Target, a bacterial plasmid stabilization protein: MYKILIKKSAEKDIDGINEPYLSAIINDIESLKENPRNINVKKLVNKSNEYRLRVGDYRVLFFIEEEEKVIKISRVIHRKDAYK

Starting binder, a nanobody: QVQLQESGGGLVQPGGSLRLSCAASGLVPHIIAMSWYRQAPGKERELVATTAVRPDSEQYADSVKGRFTISRDNAKNTVSLQMNSLKPEDTAVYYCNLVNILGGVLQRYWGQGTQVTVSS

A model of the two together, with the target as the first chain:
Amino acid sequence: MYKILIKKSAEKDIDGINEPYLSAIINDIESLKENPRNINVKKLVNKSNEYRLRVGDYRVLFFIEEEEKVIKISRVIHRKDAYK
Amino acid sequence: QVQLQESGGGLVQPGGSLRLSCAASGLVPHIIAMSWYRQAPGKERELVATTAVRPDSEQYADSVKGRFTISRDNAKNTVSLQMNSLKPEDTAVYYCNLVNILGGVLQRYWGQGTQVTVSS
């Protein structure tokens, strides 16, 4: 199983999210422990370790450090803000 | 190290009311959500009501909307569930749940549960 670490930037993002989205996001982040490459995950182009988890209209951005089996959640943003 | 203690369950007639309470023991930094779940015999555990730390961020299962009200006391780290117009279908063990972030790690805590029985 992977260890999940939430970076400070993602903690701030999470603090601003209301229900019902918050519970869904937490549950889907927790699912990454068992399968960080599930159907809702895509690898980001141009970066070797960067991924995006889709949760409705939100995107969870994360890195995988495979040797350590660590997932670092860097952002949790609404898809409208993902193009800025 | 965080312990959740539920109270307020019991036996009540249809149409009656109960108020559940859940208190977190110890220091609990960075709480992001507190929730009530329930599980009837032979069924999966289901979300009943949840509230984030932010004001006006409550959500309810469709089956309890208009009848149940979740409320939170941030000063005491407690969450309550006011259950009105109870039906036999509400019979279940009710569990308190808390999610926080400690040292960058999501933590999820469960209480031991409190039985609610709605019967004549």
């Amino acid at each position: 199983m992977y260890k999940i670490l939430i970076k400070k930037s993602a903690e701030k993002d999470i603090d601003g999210i209301n229900e019902p989205y918050l519970s869904a996001i937490i549950n889907d982040i927790e699912s990454l422990k068992e399968n960080p490459r599930n159907i809702n995950v895509k690898k980001l182009v141009n970066k070797s370790n960067e991924y995006r988890l889709r949760v409705g209209d939100y995107r969870v951005l994360f890195f995988i450090e495979e040797e350590e089996k660590v997932i670092k959640i860097s952002r949790v943003i609404h898809r409208k803000d993902a193009y800025k | 190290q965080v312990q959740l203690q539920e109270s307020g369950g019991g036996l009540v007639q249809p149409g009656g009311s109960l108020r559940l309470s859940c208190a977190a023991s110890g220091l609990v930094p960075h709480i992001i959500a507190m929730s009530w779940y329930r599980q009837a015999p032979g069924k999966e555990r289901e979300l009943v009501a949840t509230t984030a730390v932010r004001p006006d961020s409550e959500q309810y299962a469709d089956s309890v909307k208009g009848r149940f009200t979740i409320s939170r006391d941030n000063a005491k780290n407690t969450v309550s569930l006011q259950m009105n117009s109870l039906k036999p279908e509400d019979t279940a063990v009710y569990y308190c749940n808390l999610v926080n972030i400690l040292g960058g790690v999501l933590q999820r805590y469960w209480g031991q549960g409190t039985q609610v029985t709605v019967s004549s």

Numbering runs sequentially along each chain and follows no antibody scheme. The target site combines a strand around Ile6, a helical stretch with Glu11, Ile14 and Asp15, a loop from Ile17 to Glu19, and a helix bearing Ile26, Asn27 and Glu30. At the outset, the binder's CDR1 meets the first helix, CDR2 lies along the loop, and CDR3 spans the strand and both helices.

None of these binders has been made or tested, so every structure and outcome is computed. Swaps are always in the binder, and each mutant is built on and compared with the baseline, the best design so far.

Problem: With lysine in place of Arg54, isoleucine in place of Glu58 and glutamate in place of Gln107, is the mutant a stronger predicted binder than the starting design?

Solution: Yes, stronger. In CDR2, Arg54 lay against target Gly16 and hydrogen-bonded to Asn18. Lys54 instead rests on target Asp15, a plausible partner for its positive charge, while binder Pro55 settles onto target Gly16, Ile17 and Asn18. Ile58 only grazes the target and Glu107 makes no lasting contact. The CDR2 loop may simply fit better, though no swap is isolated. All three enter the baseline.

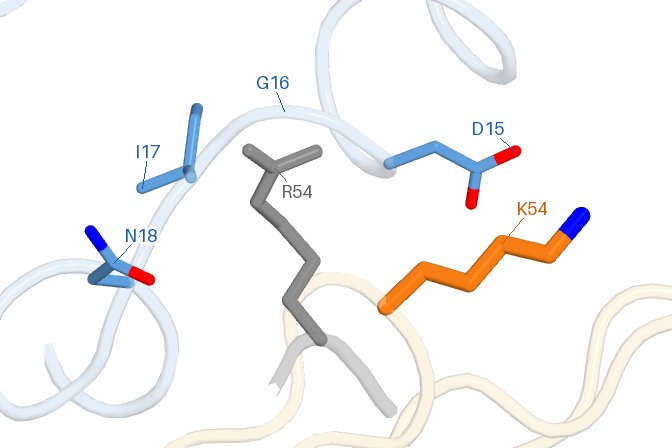
Lysine in place of Arg54 near target Asp15 to Asn18, with the old side chain gray, the new one orange and target residues blue. Dashes in these pictures mark polar contacts in a single prediction; only those that persist from model to model count as bonds in the text.

Problem: Would leucine in place of Pro55 and arginine in place of Leu106 make a stronger or a weaker candidate?

Solution: Far weaker, the prediction suggests, and no reliable pose emerges. Pro55 fitted the target's loop, and Leu106 in CDR3 sat against target Ile6 and Ile26. Losing proline's rigidity or pushing a charge between two isoleucines could each be costly.

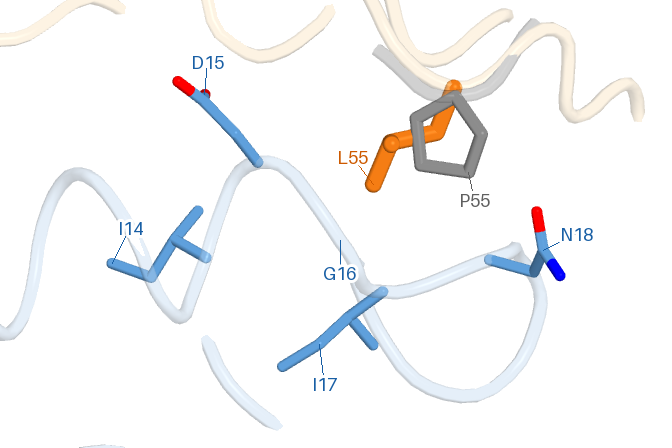
Leucine in place of Pro55, laid onto the baseline pose beside target Ile14 to Asn18.

Problem: Will phenylalanine in place of Ala52, leucine in place of Ile101 and isoleucine in place of Arg108 let the binder engage the target more strongly?

Solution: No, far less strongly, by prediction. The mutant cannot be placed with confidence. Arg108 in CDR3 had a hydrogen bond to target Asn27 and a salt bridge to Glu30, both impossible for isoleucine. Ile101 lay on target Ile6 and Glu11, where leucine's different branching may fit poorly, and phenylalanine may crowd target Glu19 and Leu22, which Ala52 just brushed.

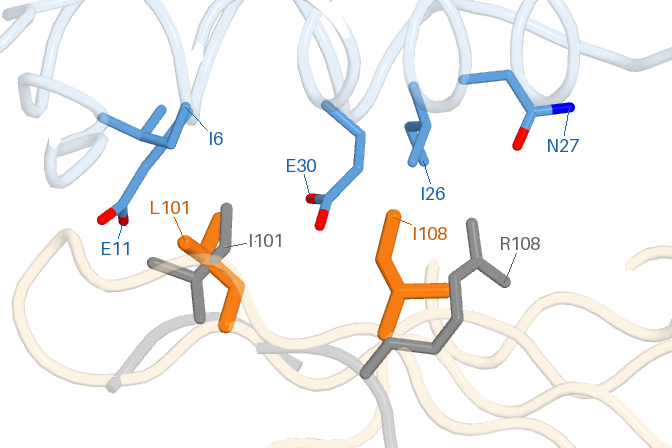
Isoleucine in place of Arg108 and leucine in place of Ile101, with target Ile6, Glu11, Asn27 and Glu30.

Problem: Is a mutant with asparagine in place of Lys54, glycine in place of Leu106 and asparagine in place of Arg108 a stronger predicted binder than the baseline?

Solution: No, much weaker, with no dependable pose. Glycine has no side chain to cover target Ile6 and Ile26, and the asparagines remove the positive charges beside target Asp15 and Glu30. The loss cannot be assigned to one swap.

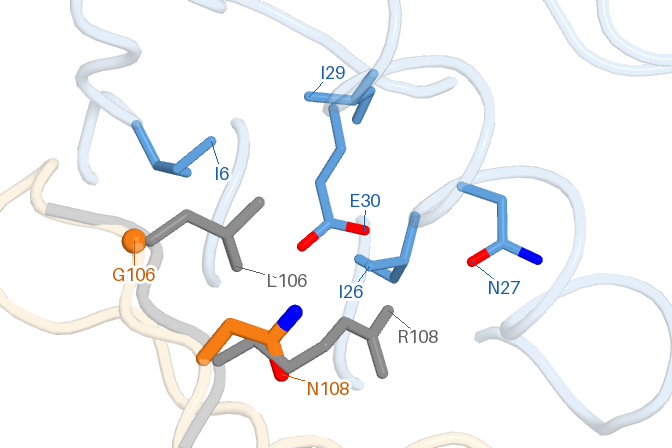
Asparagine in place of Arg108 and glycine in place of Leu106, laid onto the baseline pose near target Ile6, Ile26, Asn27 and Glu30.

Problem: Would glycine in place of Ala52 and proline in place of Lys54 strengthen or weaken binding?

Solution: Weaken it, the model suggests. Gly52 only skims target Leu22, and Pro54 gives up the contact with target Asp15 for a faint one with Asn18. Binder Pro55 also loses its seat on the target's loop. Both swaps change backbone flexibility, so CDR2 may be reshaped.

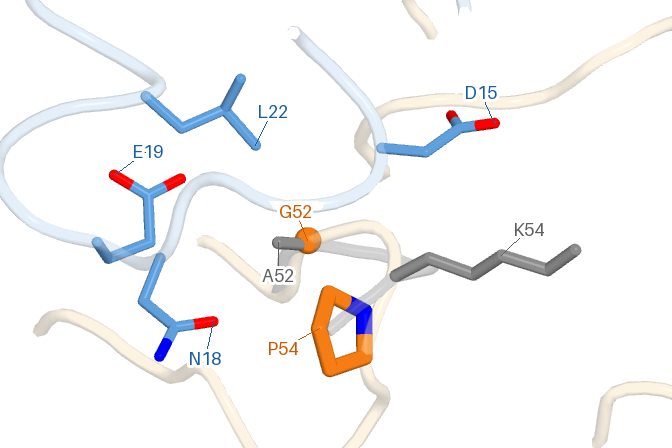
Proline in place of Lys54 and glycine in place of Ala52, with target Asp15, Asn18, Glu19 and Leu22.

Problem: Will leucine in place of Val99 and methionine in place of Leu106 give stronger engagement?

Solution: No, the predicted engagement is weaker. Leu99 presses on target Ile26, which valine hardly reached. Met106, however, keeps only target Ile26 and lets go of Ile6, while binder Arg108 loses its hydrogen bond to target Asn27. Hydrophobic character alone seems insufficient here, and shape probably matters too.

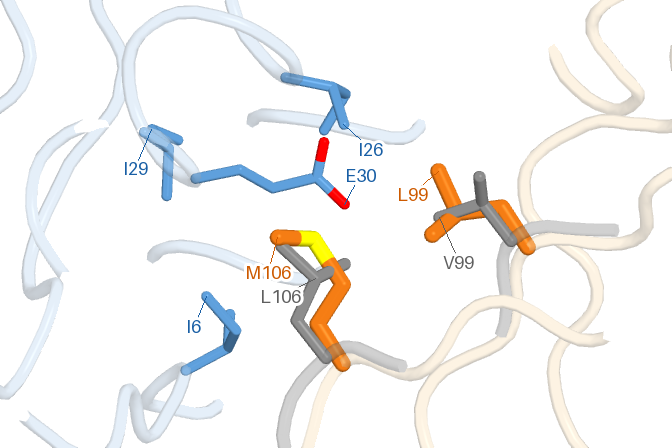
Methionine in place of Leu106 and leucine in place of Val99, with target Ile6, Ile26, Ile29 and Glu30.

Problem: With asparagine in place of Lys54 and aspartate in place of Val105, is the mutant a stronger predicted binder?

Solution: No, equivalent. Asn54 trades firm contact with target Asp15 for light touches from Ile14 to Ile17. In CDR3, Val105 only brushed the target's strand, whereas Asp105 forms a salt bridge with its Lys3. Binder Ala52 also meets target Glu19. Gains and losses may cancel, and the baseline stands.

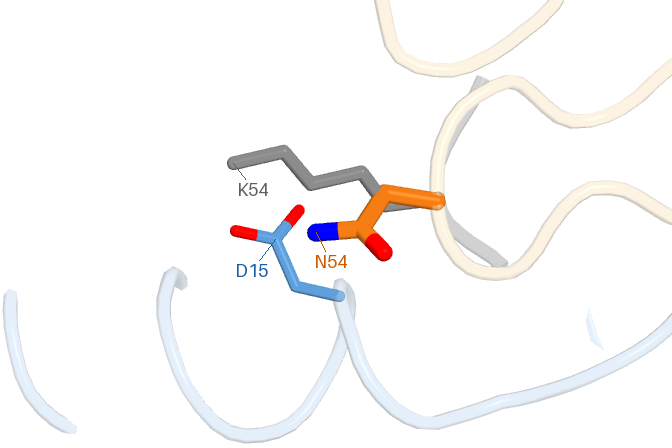
Asparagine in place of Lys54, beside target Asp15.

Problem: Would alanine in place of Thr50 and tyrosine in place of Pro55 make a stronger or a weaker candidate?

Solution: Neither; it seems equivalent in the prediction. Ala50 still touches target Glu19, but Tyr55 only skims the loop that proline fitted. Binder Ser57 and Gln59 gain hydrogen bonds to target Asn18 and Glu19, perhaps offsetting the loss of His30's bond to target Glu11 and Leu106's contact with target Ile6. Neither swap is kept.

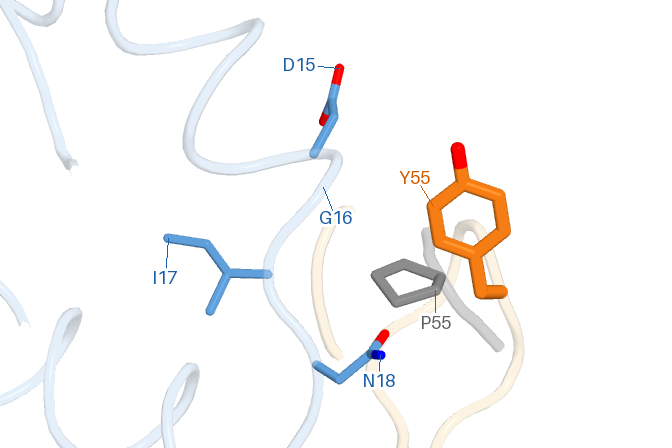
Tyrosine in place of Pro55, beside target Asp15 to Asn18.

Problem: Will asparagine in place of Ile101 and glycine in place of Leu106 let the binder hold the target more strongly?

Solution: No, far less strongly, as modelled, and the pose is uncertain. Both original side chains lay against target Ile6, with Ile101 also reaching Glu11 and Leu106 reaching Ile26. A polar amide and a bare backbone probably leave this greasy patch uncovered.

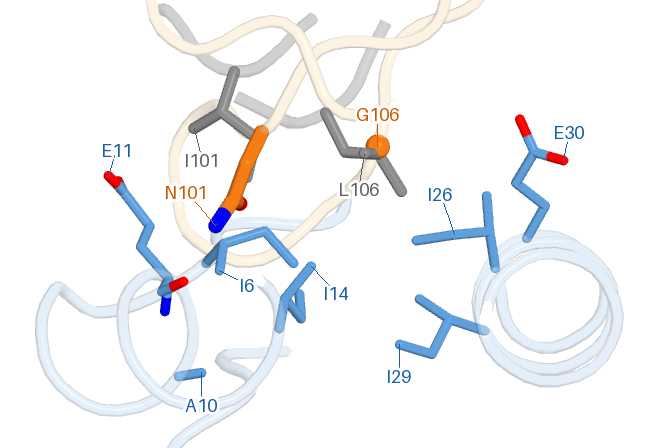
Glycine in place of Leu106 and asparagine in place of Ile101, laid onto the baseline pose near target Ile6, Glu11, Ile14 and Ile26.

Problem: Is a mutant with proline in place of Ser57, isoleucine in place of Val105 and tyrosine in place of Leu106 a stronger predicted binder?

Solution: No, much weaker, without a trustworthy pose. Ser57 in CDR2 touched target Asn18 and hydrogen-bonded to the backbone of Glu19, and proline cannot donate such a bond. Tyrosine may be too bulky for leucine's spot by target Ile6 and Ile26. Ile105 is a milder change at a position that only grazed the strand.

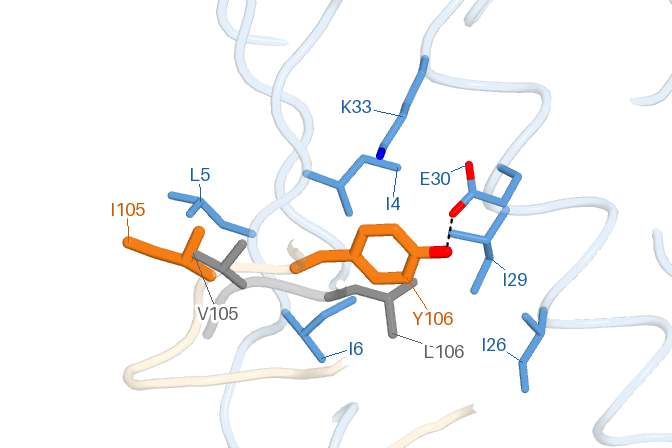
Tyrosine in place of Leu106 and isoleucine in place of Val105, with target Ile4, Leu5, Ile6 and Ile26.

Problem: Would tryptophan in place of Gln59 and asparagine in place of Arg108 strengthen or weaken binding?

Solution: Weaken it, according to the prediction. Trp59 covers target Glu19 as well as Pro20, but the short, neutral Asn108 merely touches target Glu30, without the salt bridge or the bond to Asn27. In CDR1, His30 loses its hydrogen bonds to target Glu11 and Asp15, and Ile32 leaves target Ile14. The larger ring apparently cannot repay these losses.

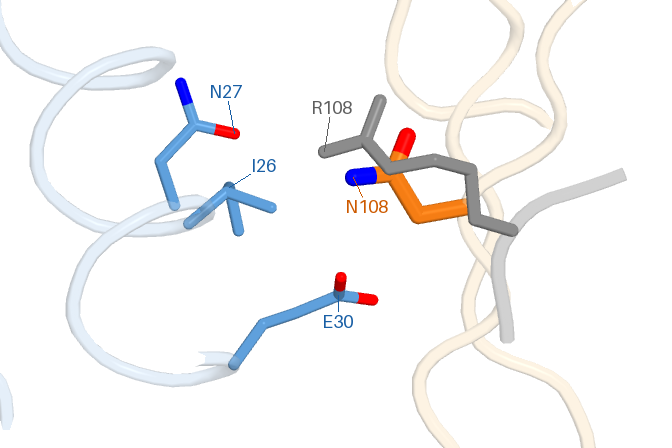
Asparagine in place of Arg108, with target Ile26, Asn27 and Glu30.

Problem: Will alanine in place of Pro29 and isoleucine in place of Ala33 give stronger engagement?

Solution: Yes, the predicted engagement is stronger. Neither CDR1 position had a lasting contact, and Ala29 still has none, but Ile33 now reaches target Leu22, Ser23 and Ile26. Binder Ile32 shifts from target Leu22 to Ile26, Val53 meets target Asp15, and Lys54 moves from Asp15 to Gly16, while His30 loses its bond to target Glu11. Covering the helix's hydrophobic face is the likely benefit, although Ala29 may contribute. Both swaps join the baseline.

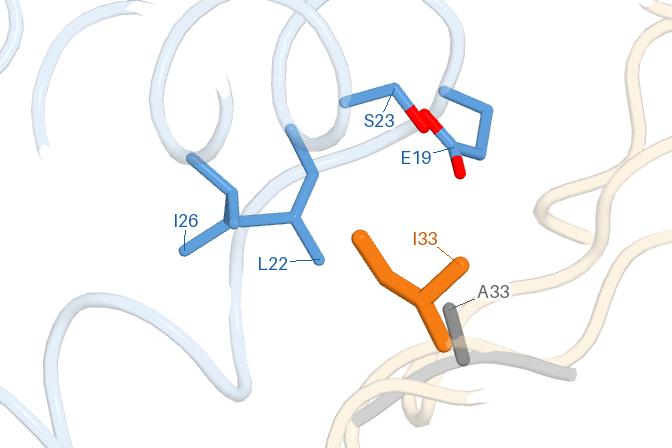
Isoleucine in place of Ala33, with target Glu19, Leu22, Ser23 and Ile26.

Problem: With histidine in place of Lys54, tyrosine in place of Ser57 and leucine in place of Gly104, is the mutant a stronger predicted binder?

Solution: No, weaker. Leu104 in CDR3 keeps glycine's backbone hydrogen bond to target Ile6 and adds contact with Leu5 and Ile6, while binder Leu106 gains a backbone bond to target Ile4. But His54 leaves target Gly16 and Asn18, and Tyr57, though touching target Ile17 and Asn18, lacks serine's bond to the Glu19 backbone. The CDR2 losses may outweigh the gains along the strand.

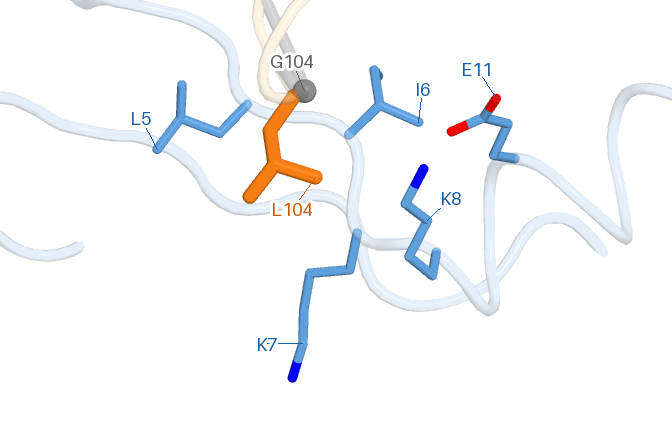
Leucine in place of Gly104, with target Leu5 to Lys8 and Glu11.

Problem: Would lysine in place of Ile101 and tryptophan in place of Gly104 make a stronger or a weaker candidate?

Solution: Far weaker, the model suggests. Lys101 still touches target Ile6 and adds a salt bridge to Glu11, while Trp104 keeps the backbone bond and rests on target Leu5 and Lys7. These local gains do not explain the result. Binder Ile32 does lose target Ile14 and Ile26, and Val53 loses target Asp15, so the larger side chains may displace the binder.

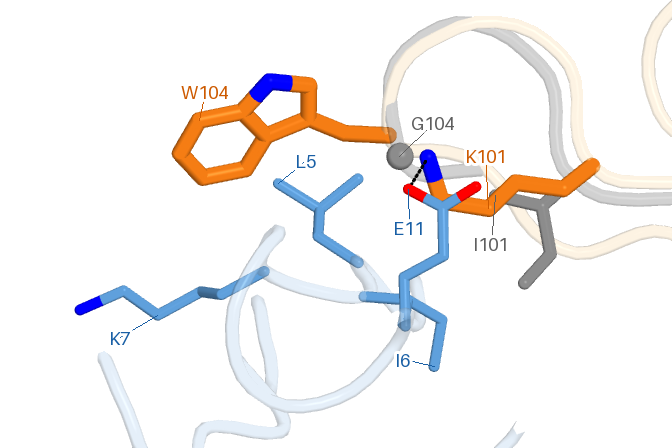
Tryptophan in place of Gly104 and lysine in place of Ile101, with target Leu5, Ile6, Lys7 and Glu11.

Problem: Will glutamine in place of Ile101 and lysine in place of Arg108 let the binder engage more strongly?

Solution: No, far less strongly, by prediction. Gln101 hydrogen-bonds to target Glu11 but abandons Ile6. Lys108 keeps the bond to target Asn27 yet loses the salt bridge to Glu30, perhaps because it lacks arginine's broad, forked tip. Binder Ile32 and Ile33 both come off target Ile26.

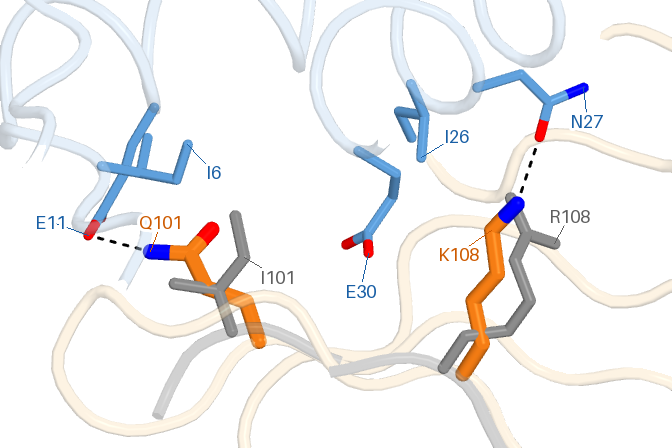
Lysine in place of Arg108 and glutamine in place of Ile101, with target Ile6, Glu11, Asn27 and Glu30.

Problem: Is a mutant with asparagine in place of Lys54 and leucine in place of Ser57 a stronger predicted binder?

Solution: No, weaker. Asn54 only brushes target Asp15 and Asn18, where lysine lay against Gly16 and Asn18. Leu57 still touches target Asn18 but has no hydroxyl for the Glu19 backbone. Since Asn54 also appeared in an equivalent mutant, losing serine is the likelier cause, though that mutant had a different baseline and companion swap.

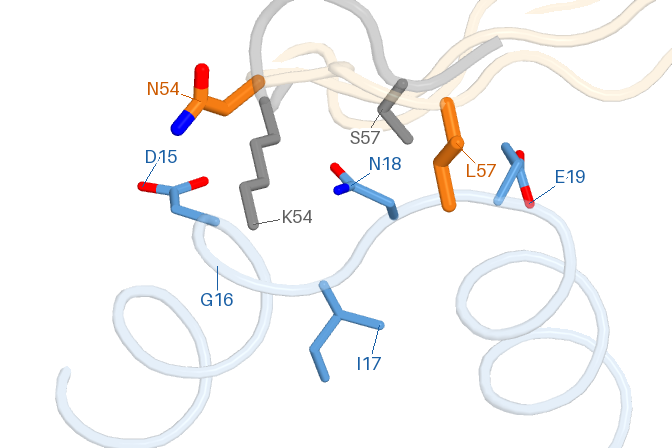
Asparagine in place of Lys54 and leucine in place of Ser57, with target Asp15 to Glu19.

Problem: Would asparagine in place of Ile101, serine in place of Glu107 and serine in place of Arg108 strengthen or weaken binding?

Solution: Weaken it greatly, the prediction suggests. Asn101 still touches target Ile6 and gains a hydrogen bond to Glu11, and Glu107 had only grazed target Lys33. But both serines make only faint contact with target Glu30, and arginine's polar links are gone. Binder His30 also loses its bond to target Asp15, and Ile32 leaves target Ile14, which suggests a wider loosening.

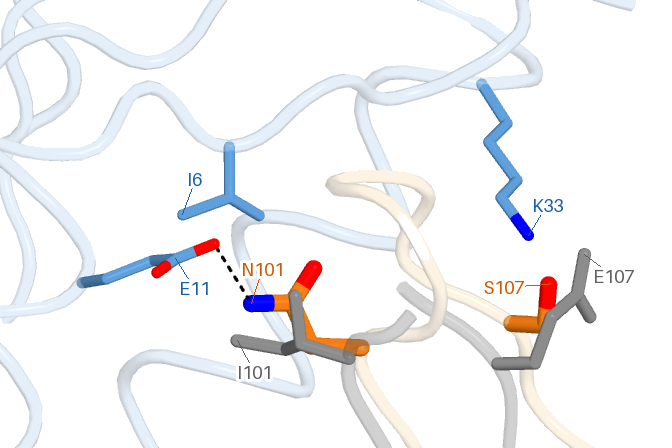
Asparagine in place of Ile101 and serine in place of Glu107, with target Ile6, Glu11 and Lys33.

Problem: Will glutamine in place of Asn100 and alanine in place of Leu102 give stronger engagement?

Solution: Yes, the predicted engagement is stronger. Neither CDR3 position holds a lasting contact before or after, and binder Val99 even loses its contact with target Ile26, so the contacts offer no explanation. An effect on loop shape is possible. Both swaps are kept.

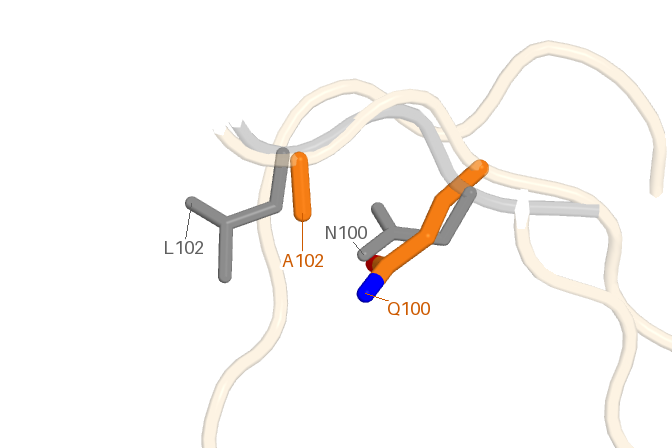
Glutamine in place of Asn100 and alanine in place of Leu102, with no target residue close enough to draw.

That mutant is the best overall, with a confidently modelled interface and far stronger predicted binding than the starting design. It carries the swaps to Ala29, Ile33, Lys54, Ile58, Gln100, Ala102 and Glu107.

Final binder: QVQLQESGGGLVQPGGSLRLSCAASGLVAHIIIMSWYRQAPGKERELVATTAVKPDSIQYADSVKGRFTISRDNAKNTVSLQMNSLKPEDTAVYYCNLVQIAGGVLERYWGQGTQVTVSS

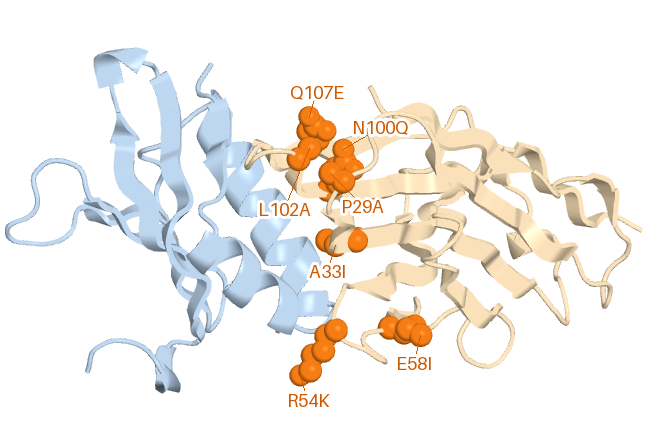
The whole final complex, with the target pale blue, the binder pale orange and side chains that differ from the start as orange spheres.

For this target, the predictions favor branched hydrophobic side chains over its exposed isoleucines and leucine. Binder Ile101 and Leu106 share target Ile6, with Leu106 also reaching Ile4 and Ile26. Binder Ile32 covers target Ile14 and Ile26, and Ile33 covers target Leu22 and Ser23.

Around that core, they favor well-placed polar groups: arginine at binder position 108 for target Asn27 and Glu30, and a small hydroxyl-bearing side chain at 57 for the target's Glu19 backbone. The best design also keeps His30 bonded to target Asp15, Lys54 along the target's loop and the Gly104 backbone paired with target Ile6.

The predictions argue against polar or charged residues at binder position 101, against charge, bulk or glycine at 106, and against shortening or neutralizing 108. Every mutant altering 57, 101, 106 or 108 falls behind its baseline, though always with other swaps present. A new salt bridge or a larger contact patch is no assurance of better predicted binding when existing contacts are lost along the way.